# Redesigning a minibinder against phosphinothricin acetyltransferase

The target was phosphinothricin acetyltransferase from Alphaproteobacteria.

Target sequence: MILRPPRPRDAAEITAIQSEGLATGHASFREMPLDWDSFHDGYPLAVVAEDQGIVVGWSALSATSTRDVYAGVGEVSTYVSARGQGRGLGRALLHRLVTESEAQGWWTLIAQIFPENVASLALHRACGFAPLGVRRGLGRMSYGPMSGTWRDVAFLERRSAVAGQ

Starting binder: GFEEITLEELRAKRHTIVRDMYENELEDFERKTGGKGTLEEFVEFFYRENKDFLDLLDVSFEELESIVKALA

Predicted structure:
Amino acid sequence: MILRPPRPRDAAEITAIQSEGLATGHASFREMPLDWDSFHDGYPLAVVAEDQGIVVGWSALSATSTRDVYAGVGEVSTYVSARGQGRGLGRALLHRLVTESEAQGWWTLIAQIFPENVASLALHRACGFAPLGVRRGLGRMSYGPMSGTWRDVAFLERRSAVAGQ
Amino acid sequence: GFEEITLEELRAKRHTIVRDMYENELEDFERKTGGKGTLEEFVEFFYRENKDFLDLLDVSFEELESIVKALA
């Protein structure tokens, strides 16, 4: 198993892993998985887990604003394939993303998580994120098993002790 | 850019990684126990909540206990 930057050849696996997560109805408001161009353009920092030539998970961050005062504030997303689950890969991916984000000057990371996704809450807590609160009925699901449901969103944050000092 | 790392290289950093996890695991434990838990119960909690990741890092219960006691 190795942790590395994504490559264009990973596109099909990245998309497939995101599609698996979206199908649970507890990953994101996003209805459609990203293609490579959207992934590459939207995620200035990303990590994949490759196990014996197969991508089994990824974690990435996106900018939260175009304003320079928030240039070091990123939002994280982490996806692990069914094949990669139960192997600690989510924590390994997110920990690596956090470490690299600090090295690149990202001083604050945020996560927005459906409270039903208890595994994701635990993952982010283990990687140094603290819960700030729950935004109630923030958006209405447009797809999947939760379609038509208004969703609460837990908001978590990690302030780097080394970047932005 | 950042460099590719292997599982062996990740395992070489396992003590730093566990230390990075410590404060939030302790905070979660104290919240769940109302501040009334023992150190031994905390080590069990930490190990149980992170079992698959600690296995990936090749961190035994005994090694985790040693790291936690040094931080306490």
């Amino acid at each position: 198993m190795i942790l590395r930057p994504p490559r264009p050849r990973d596109a099909a696996e990245i998309t497939a892993i995101q599609s698996e997560g979206l199908a649970t109805g507890h990953a994101s408001f996003r209805e459609m998985p990203l293609d490579w161009d959207s992934f590459h353009d939207g995620y200035p920092l990303a990590v994949v887990a490759e196990d014996q030539g197969i991508v089994v998970g990824w974690s990435a961050l996106s900018a939260t604003s175009t304003r320079d005062v928030y240039a070091g504030v990123g939002e994280v997303s982490t996806y692990v394939s069914a094949r990669g689950q139960g192997r600690g890969l989510g924590r390994a991916l997110l920990h690596r993303l956090v470490t690299e984000s600090e090295a690149q000057g990202w001083w604050t990371l945020i996560a927005q998580i459906f409270p039903e996704n208890v595994a994701s809450l635990a993952l982010h807590r283990a990687c140094g994120f603290a819960p700030l609160g729950v935004r109630r009925g923030l958006g209405r699901m447009s797809y999947g098993p939760m379609s038509g449901t208004w969703r609460d969103v837990a908001f978590l944050e990690r302030r780097s002790a080394v970047a932005g000092q | 850019g950042f460099e590719e790392i292997t599982l062996e290289e990740l395992r070489a950093k396992r003590h730093t990684i566990v230390r990075d996890m410590y404060e939030n695991e302790l905070e979660d434990f104290e919240r769940k126990t109302g501040g009334k838990g023992t150190l031994e119960e905390f080590v069990e909690f930490f190990y149980r909540e992170n079992k698959d990741f600690l296995d990936l890092l090749d961190v035994s219960f005994e090694e985790l206990e040693s790291i936690v006691k040094a931080l306490a």

All structures and shifts in binding below were computed, and none was checked by experiment.

## Trial 1: F2L, E4V, M21L

With F2L, E4V and M21L included, the binder was predicted to fall far behind the start, which remained the working design. The variant could not be placed reliably. Originally, binder F2, in the N-terminal loop, nestled among target R4, P5, L45, A46, V47 and E100. Binder E4 formed a salt bridge with target R7, while M21 on helix 1 grazed target A126. Losing the ring or the charge may have hurt.

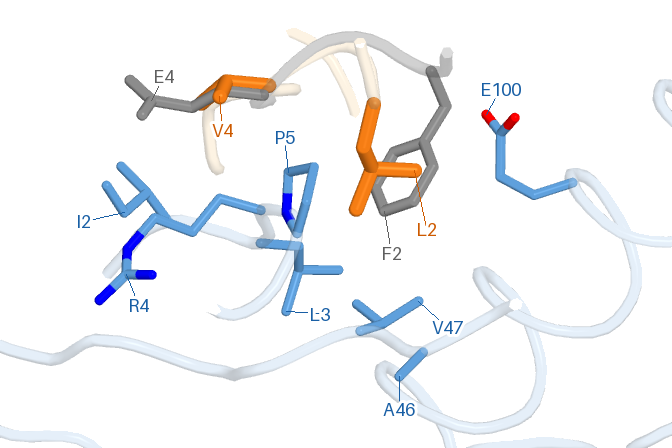
F2L and E4V overlaid on the earlier pose near target R4, P5 and V47, with old side chains gray, new ones orange and target residues blue. These views use one predicted model apiece and draw its polar contacts as dashes; some don't hold up in repeat predictions, and the text doesn't count them.

## Trial 2: I17V, D52M

Once the binder acquired I17V and D52M, the complex was expected to be much less stable. V17 on helix 1 still met target H95, and M52 on helix 2 kept target G86 but lost R87. Elsewhere, binder E27 lost its salt bridge to target R125, and binder N24 lost some contacts. Neither change could be blamed individually.

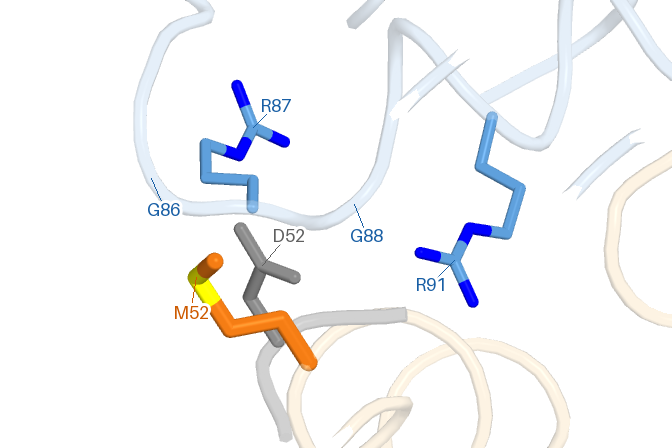
D52M beside target G86, R87, G88 and R91.

## Trial 3: E3W, N24L

The computed result for E3W and N24L was far weaker binding, and no trustworthy pose emerged. Binder E3 had reached target R96 through a backbone hydrogen bond, while N24 on helix 1 had hydrogen-bonded to the backbone of target R125, G128 and F129. A hydrophobic leucine may have suited that polar spot poorly, or the tryptophan may have been too bulky.

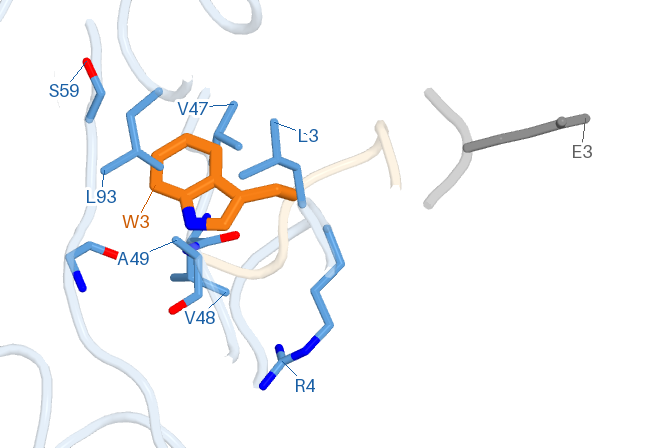
E3W overlaid on the earlier pose, near target L3, R4, V47 and L93.

## Trial 4: I17N, D28W, F53D

Following I17N, D28W and F53D, predicted binding was severely impaired, with no dependable placement. Binder I17 had rested on target H95, D28 had paired with target R125, and F53 on helix 2 had covered target G88, R91 and A92. Two hydrophobic residues turned polar and a complementary charge vanished, any of which could have been costly.

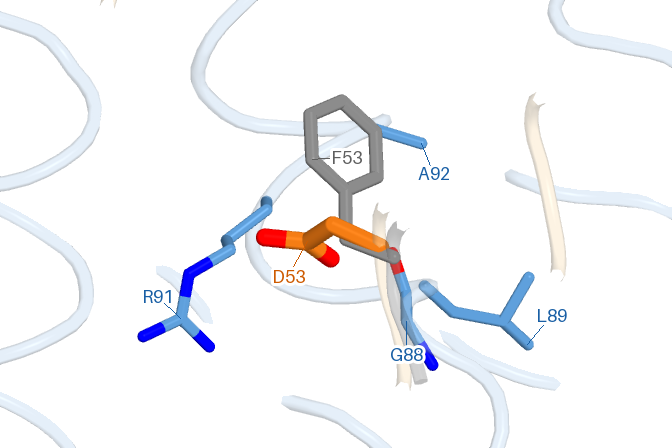
F53D overlaid on the earlier pose, near target G88, R91 and A92.

## Trial 5: E3K

E3K, placed in the working design, shifted predicted binding favorably and was carried forward. The backbone hydrogen bond from this loop position to target R96 persisted, so the contacts did not explain the gain.

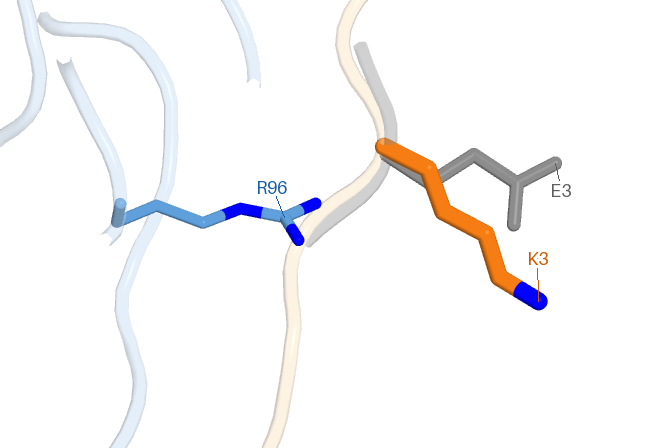
E3K beside target R96.

## Trial 6: F53L

As long as it included F53L, the binder was predicted to underperform the working design. Leucine retained target R91 and A92 but no longer reached G88. Glycine leaves a helix backbone exposed, and a flat ring probably covered it better. Contacts gained elsewhere, including binder L10 with target L3, did not compensate.

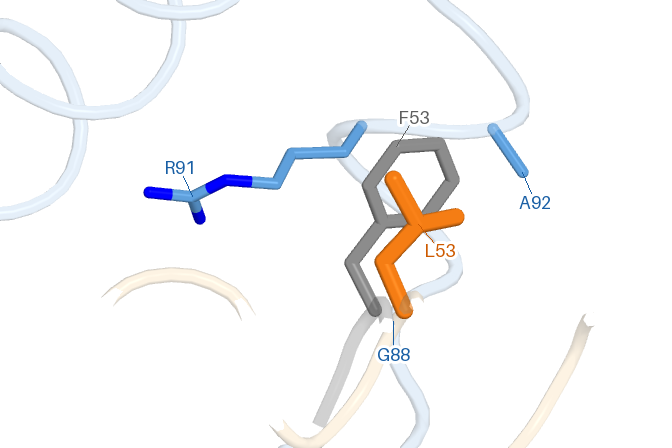
F53L against target G88, R91 and A92.

## Trial 7: E25K

With the binder carrying E25K, the modelled complex was far less stable. E25 on helix 1 had only brushed target A126, and lysine found no lasting partner. That small difference did not explain the drop, though repulsion from neighboring target R125 was a possibility.

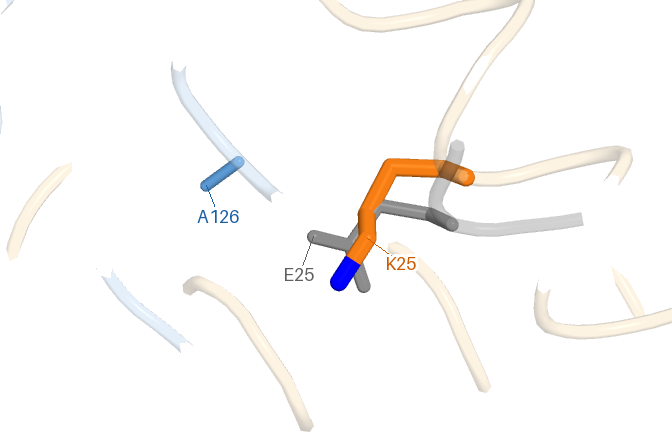
E25K near target A126.

## Trial 8: L10M, N24G, D52E

For L10M, N24G and D52E, the calculation gave tighter binding, and all three were kept. On helix 1, L10 had hardly reached target A92, whereas the longer, flexible methionine settled against target L3. Binder G24 gave up asparagine's hydrogen bonds, and E52 kept target G86 but lost R87.

Meanwhile, binder D20 hydrogen-bonded to target H95, and binder E25 and D28 gained packing against target A126 and R125, respectively. Helix 1 may have seated more snugly, although no single change could be credited.

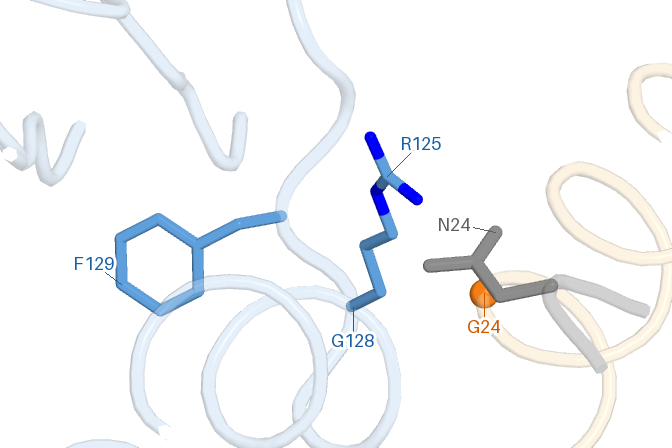
N24G beside target R125, G128 and F129.

## Trial 9: F53L

Following F53L in the updated working design, the complex showed greatly impaired binding in the prediction. Leucine again held target R91 and A92 but left G88 uncovered. The same loss in two backgrounds strengthened the case that the ring's reach mattered.

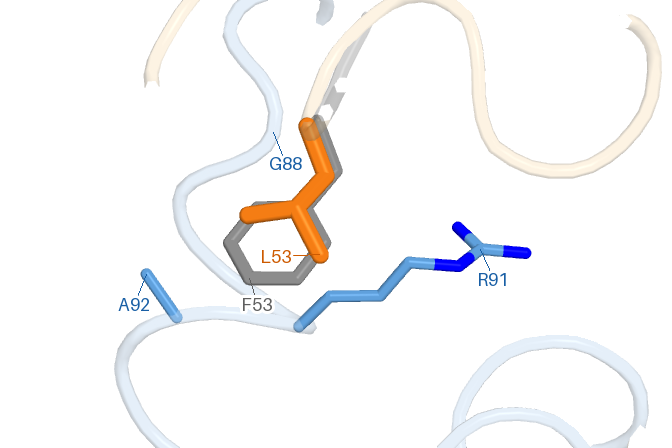
F53L beside target G88, R91 and A92.

## Trial 10: D28N, E49D

D28N and E49D, introduced together, shifted predicted binding unfavorably. Neutral N28 on helix 1 still touched target R125 but lost the salt bridge. D49 on helix 2 kept the backbone hydrogen bond to target R91 and added a salt bridge there. The new ion pair may have been worth less than the old one, but the changes were not tested separately.

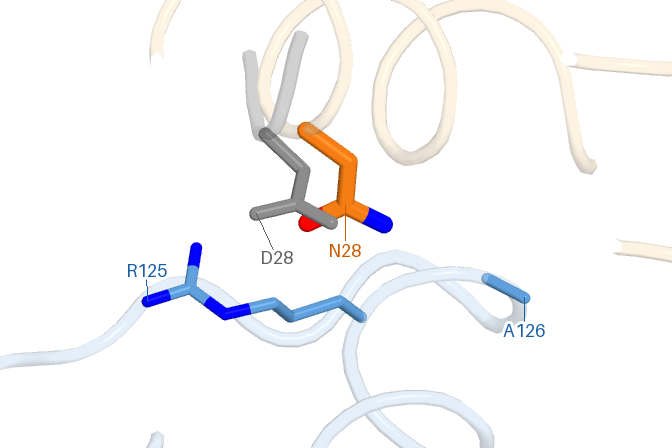
D28N beside target R125 and A126.

## Trial 11: I5Q, I17Q, M21T

With I5Q, I17Q and M21T included, the binder was expected to trail the working design badly, and its position was uncertain. I5 in the binder's loop had paired backbone to backbone with target L3 while its side chain lay against L3 and R96. Binder I17 had met target H95, and M21 had skimmed target A126. Making all three polar plausibly removed too much hydrophobic surface.

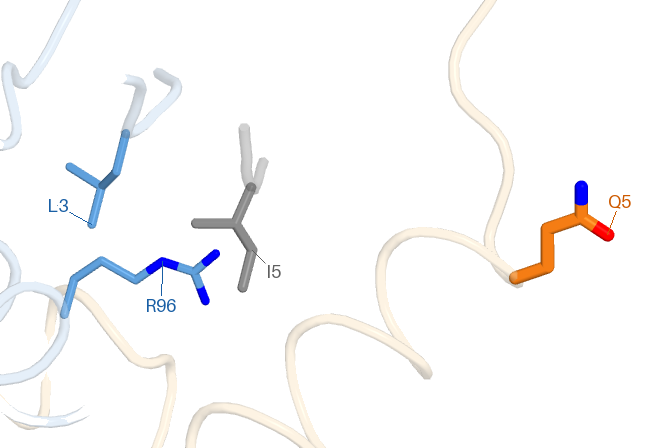
I5Q overlaid on the earlier pose, near target L3 and R96.

## Trial 12: F2I

Once the binder acquired F2I, the complex was predicted to be much less stable. Isoleucine kept target L45, V47 and E100 and added R96, but lost R4 and P5. A smaller, branched side chain apparently could not span this patch, consistent with the earlier variant containing F2L.

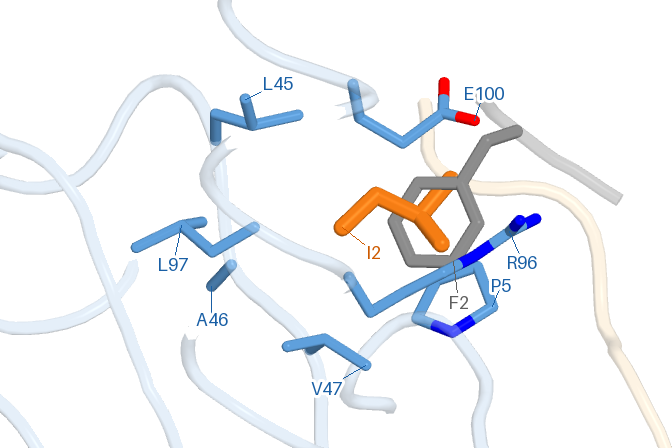
F2I among target P5, L45, V47, R96 and E100.

## Trial 13: K3P, E25M

Computed binding for K3P and E25M was tighter, and both joined the working design. P3 preserved the backbone hydrogen bond to target R96, M25 stayed against target A126, and binder F2 picked up target A46. Proline may have stiffened the loop, or methionine may have suited alanine's methyl group better than a charged residue did.

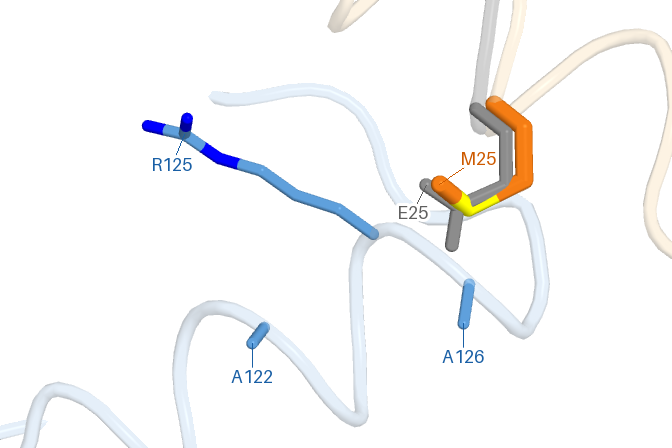
E25M near target A122, R125 and A126.

## Trial 14: M10A

Following M10A, modelled binding deteriorated sharply, and no reliable arrangement was found. In the working design, M10 bridged target L3 on a strand and A92 on a helix. Alanine was presumably too short to fill that space.

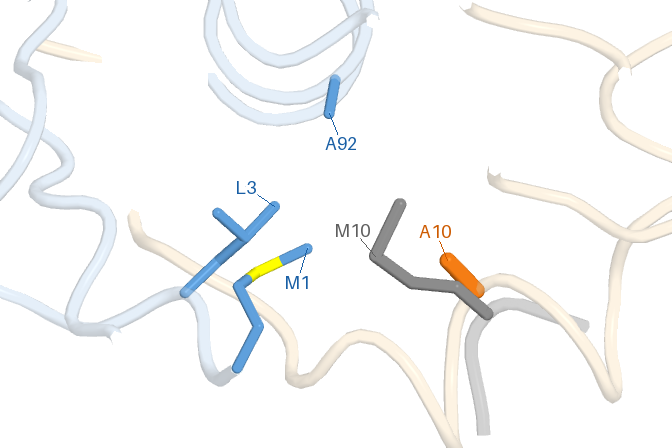
M10A overlaid on the earlier pose, near target M1, L3 and A92.

## Trial 15: I5W

I5W, placed in the working design, caused a large unfavorable shift in predicted binding and left the pose unresolved. Isoleucine had fitted against target L3 and R96, where tryptophan's bulk may have disrupted the backbone pairing with L3. Hydrophobicity alone did not seem sufficient.

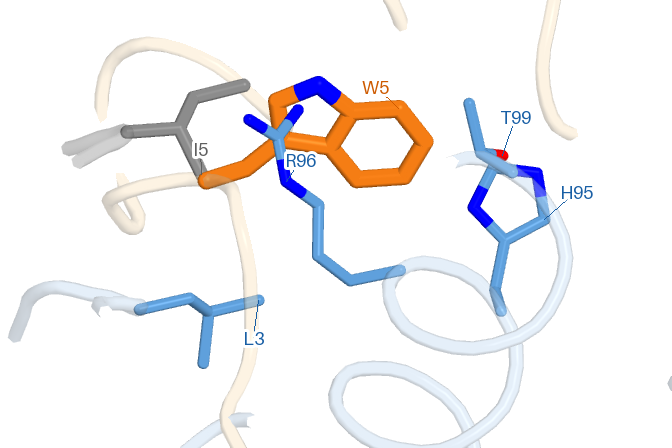
I5W overlaid on the earlier pose, near target L3, H95, R96 and T99.

## Trial 16: E49Q

With E49Q included, the binder was predicted to track the working design closely, and the change was not adopted. The backbone hydrogen bond to target R91 survived, suggesting that glutamate's charge contributed little here.

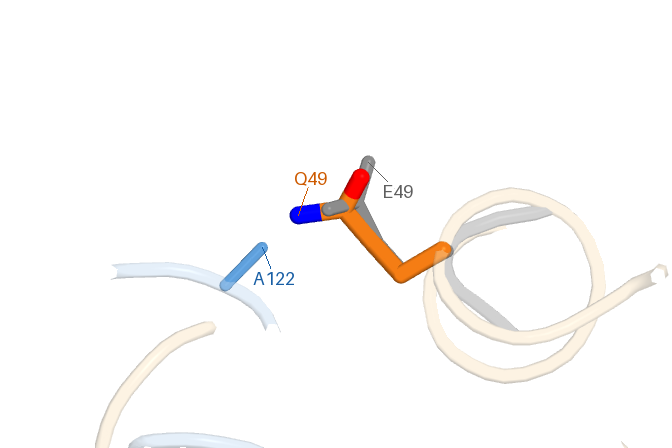
E49Q shown with target A122.

## Trial 17: F53Y, L56Y

After the binder acquired F53Y and L56Y, the computed complex was far less stable. Y53 kept target G88, R91 and A92, while Y56, also on helix 2, extended from target M1 to R87 and L89. However, binder I17 lost target H95. The larger side chains may have nudged helix 1 away, outweighing the added contacts.

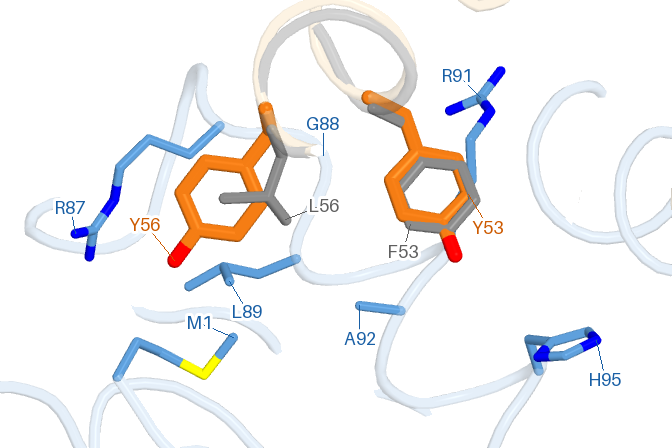
F53Y and L56Y near target M1, R87, G88, L89, R91 and A92.

## The final design and what the target wanted

The best design came from trial 13. It carried E3P, L10M, N24G, E25M and D52E relative to the start and was predicted to bind far better.

Final sequence: GFPEITLEEMRAKRHTIVRDMYEGMLEDFERKTGGKGTLEEFVEFFYRENKEFLDLLDVSFEELESIVKALA

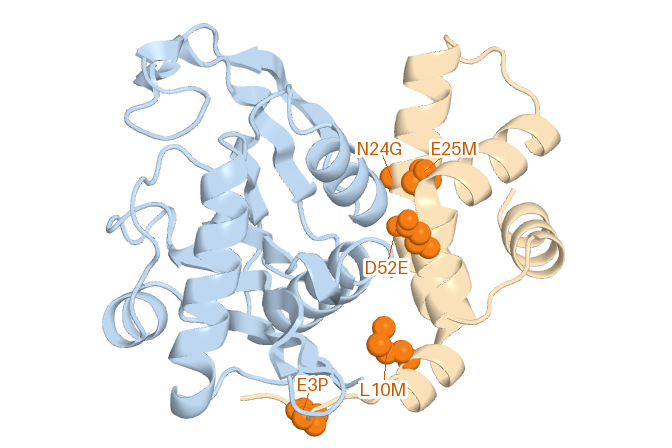
The final complex, with the target pale blue, the binder pale orange and side chains differing from the start as orange spheres.

The predictions favored an N-terminal segment lying along the target's first residues, with binder I5 and L7 pairing their backbones with target L3 and M1. Single changes gave the clearest support to four hydrophobic binder residues: a broad aromatic ring at F2, a compact aliphatic chain at I5, a long flexible one at M10, and phenylalanine at position 53 over target G88. Shrinking 2, 10 or 53 was disfavored, as was tryptophan at 5.

Along helix 1, the favored design set I17 and D20 against target H95, nonpolar M25 against target A126, and acidic D28 against target R125. These preferences, like those for binder P3, G24 and E52, were less certain because they rested on contacts or grouped changes. The predictions also argued against lysine at binder position 25, combinations that made the hydrophobic face polar, and paired tyrosines at 53 and 56.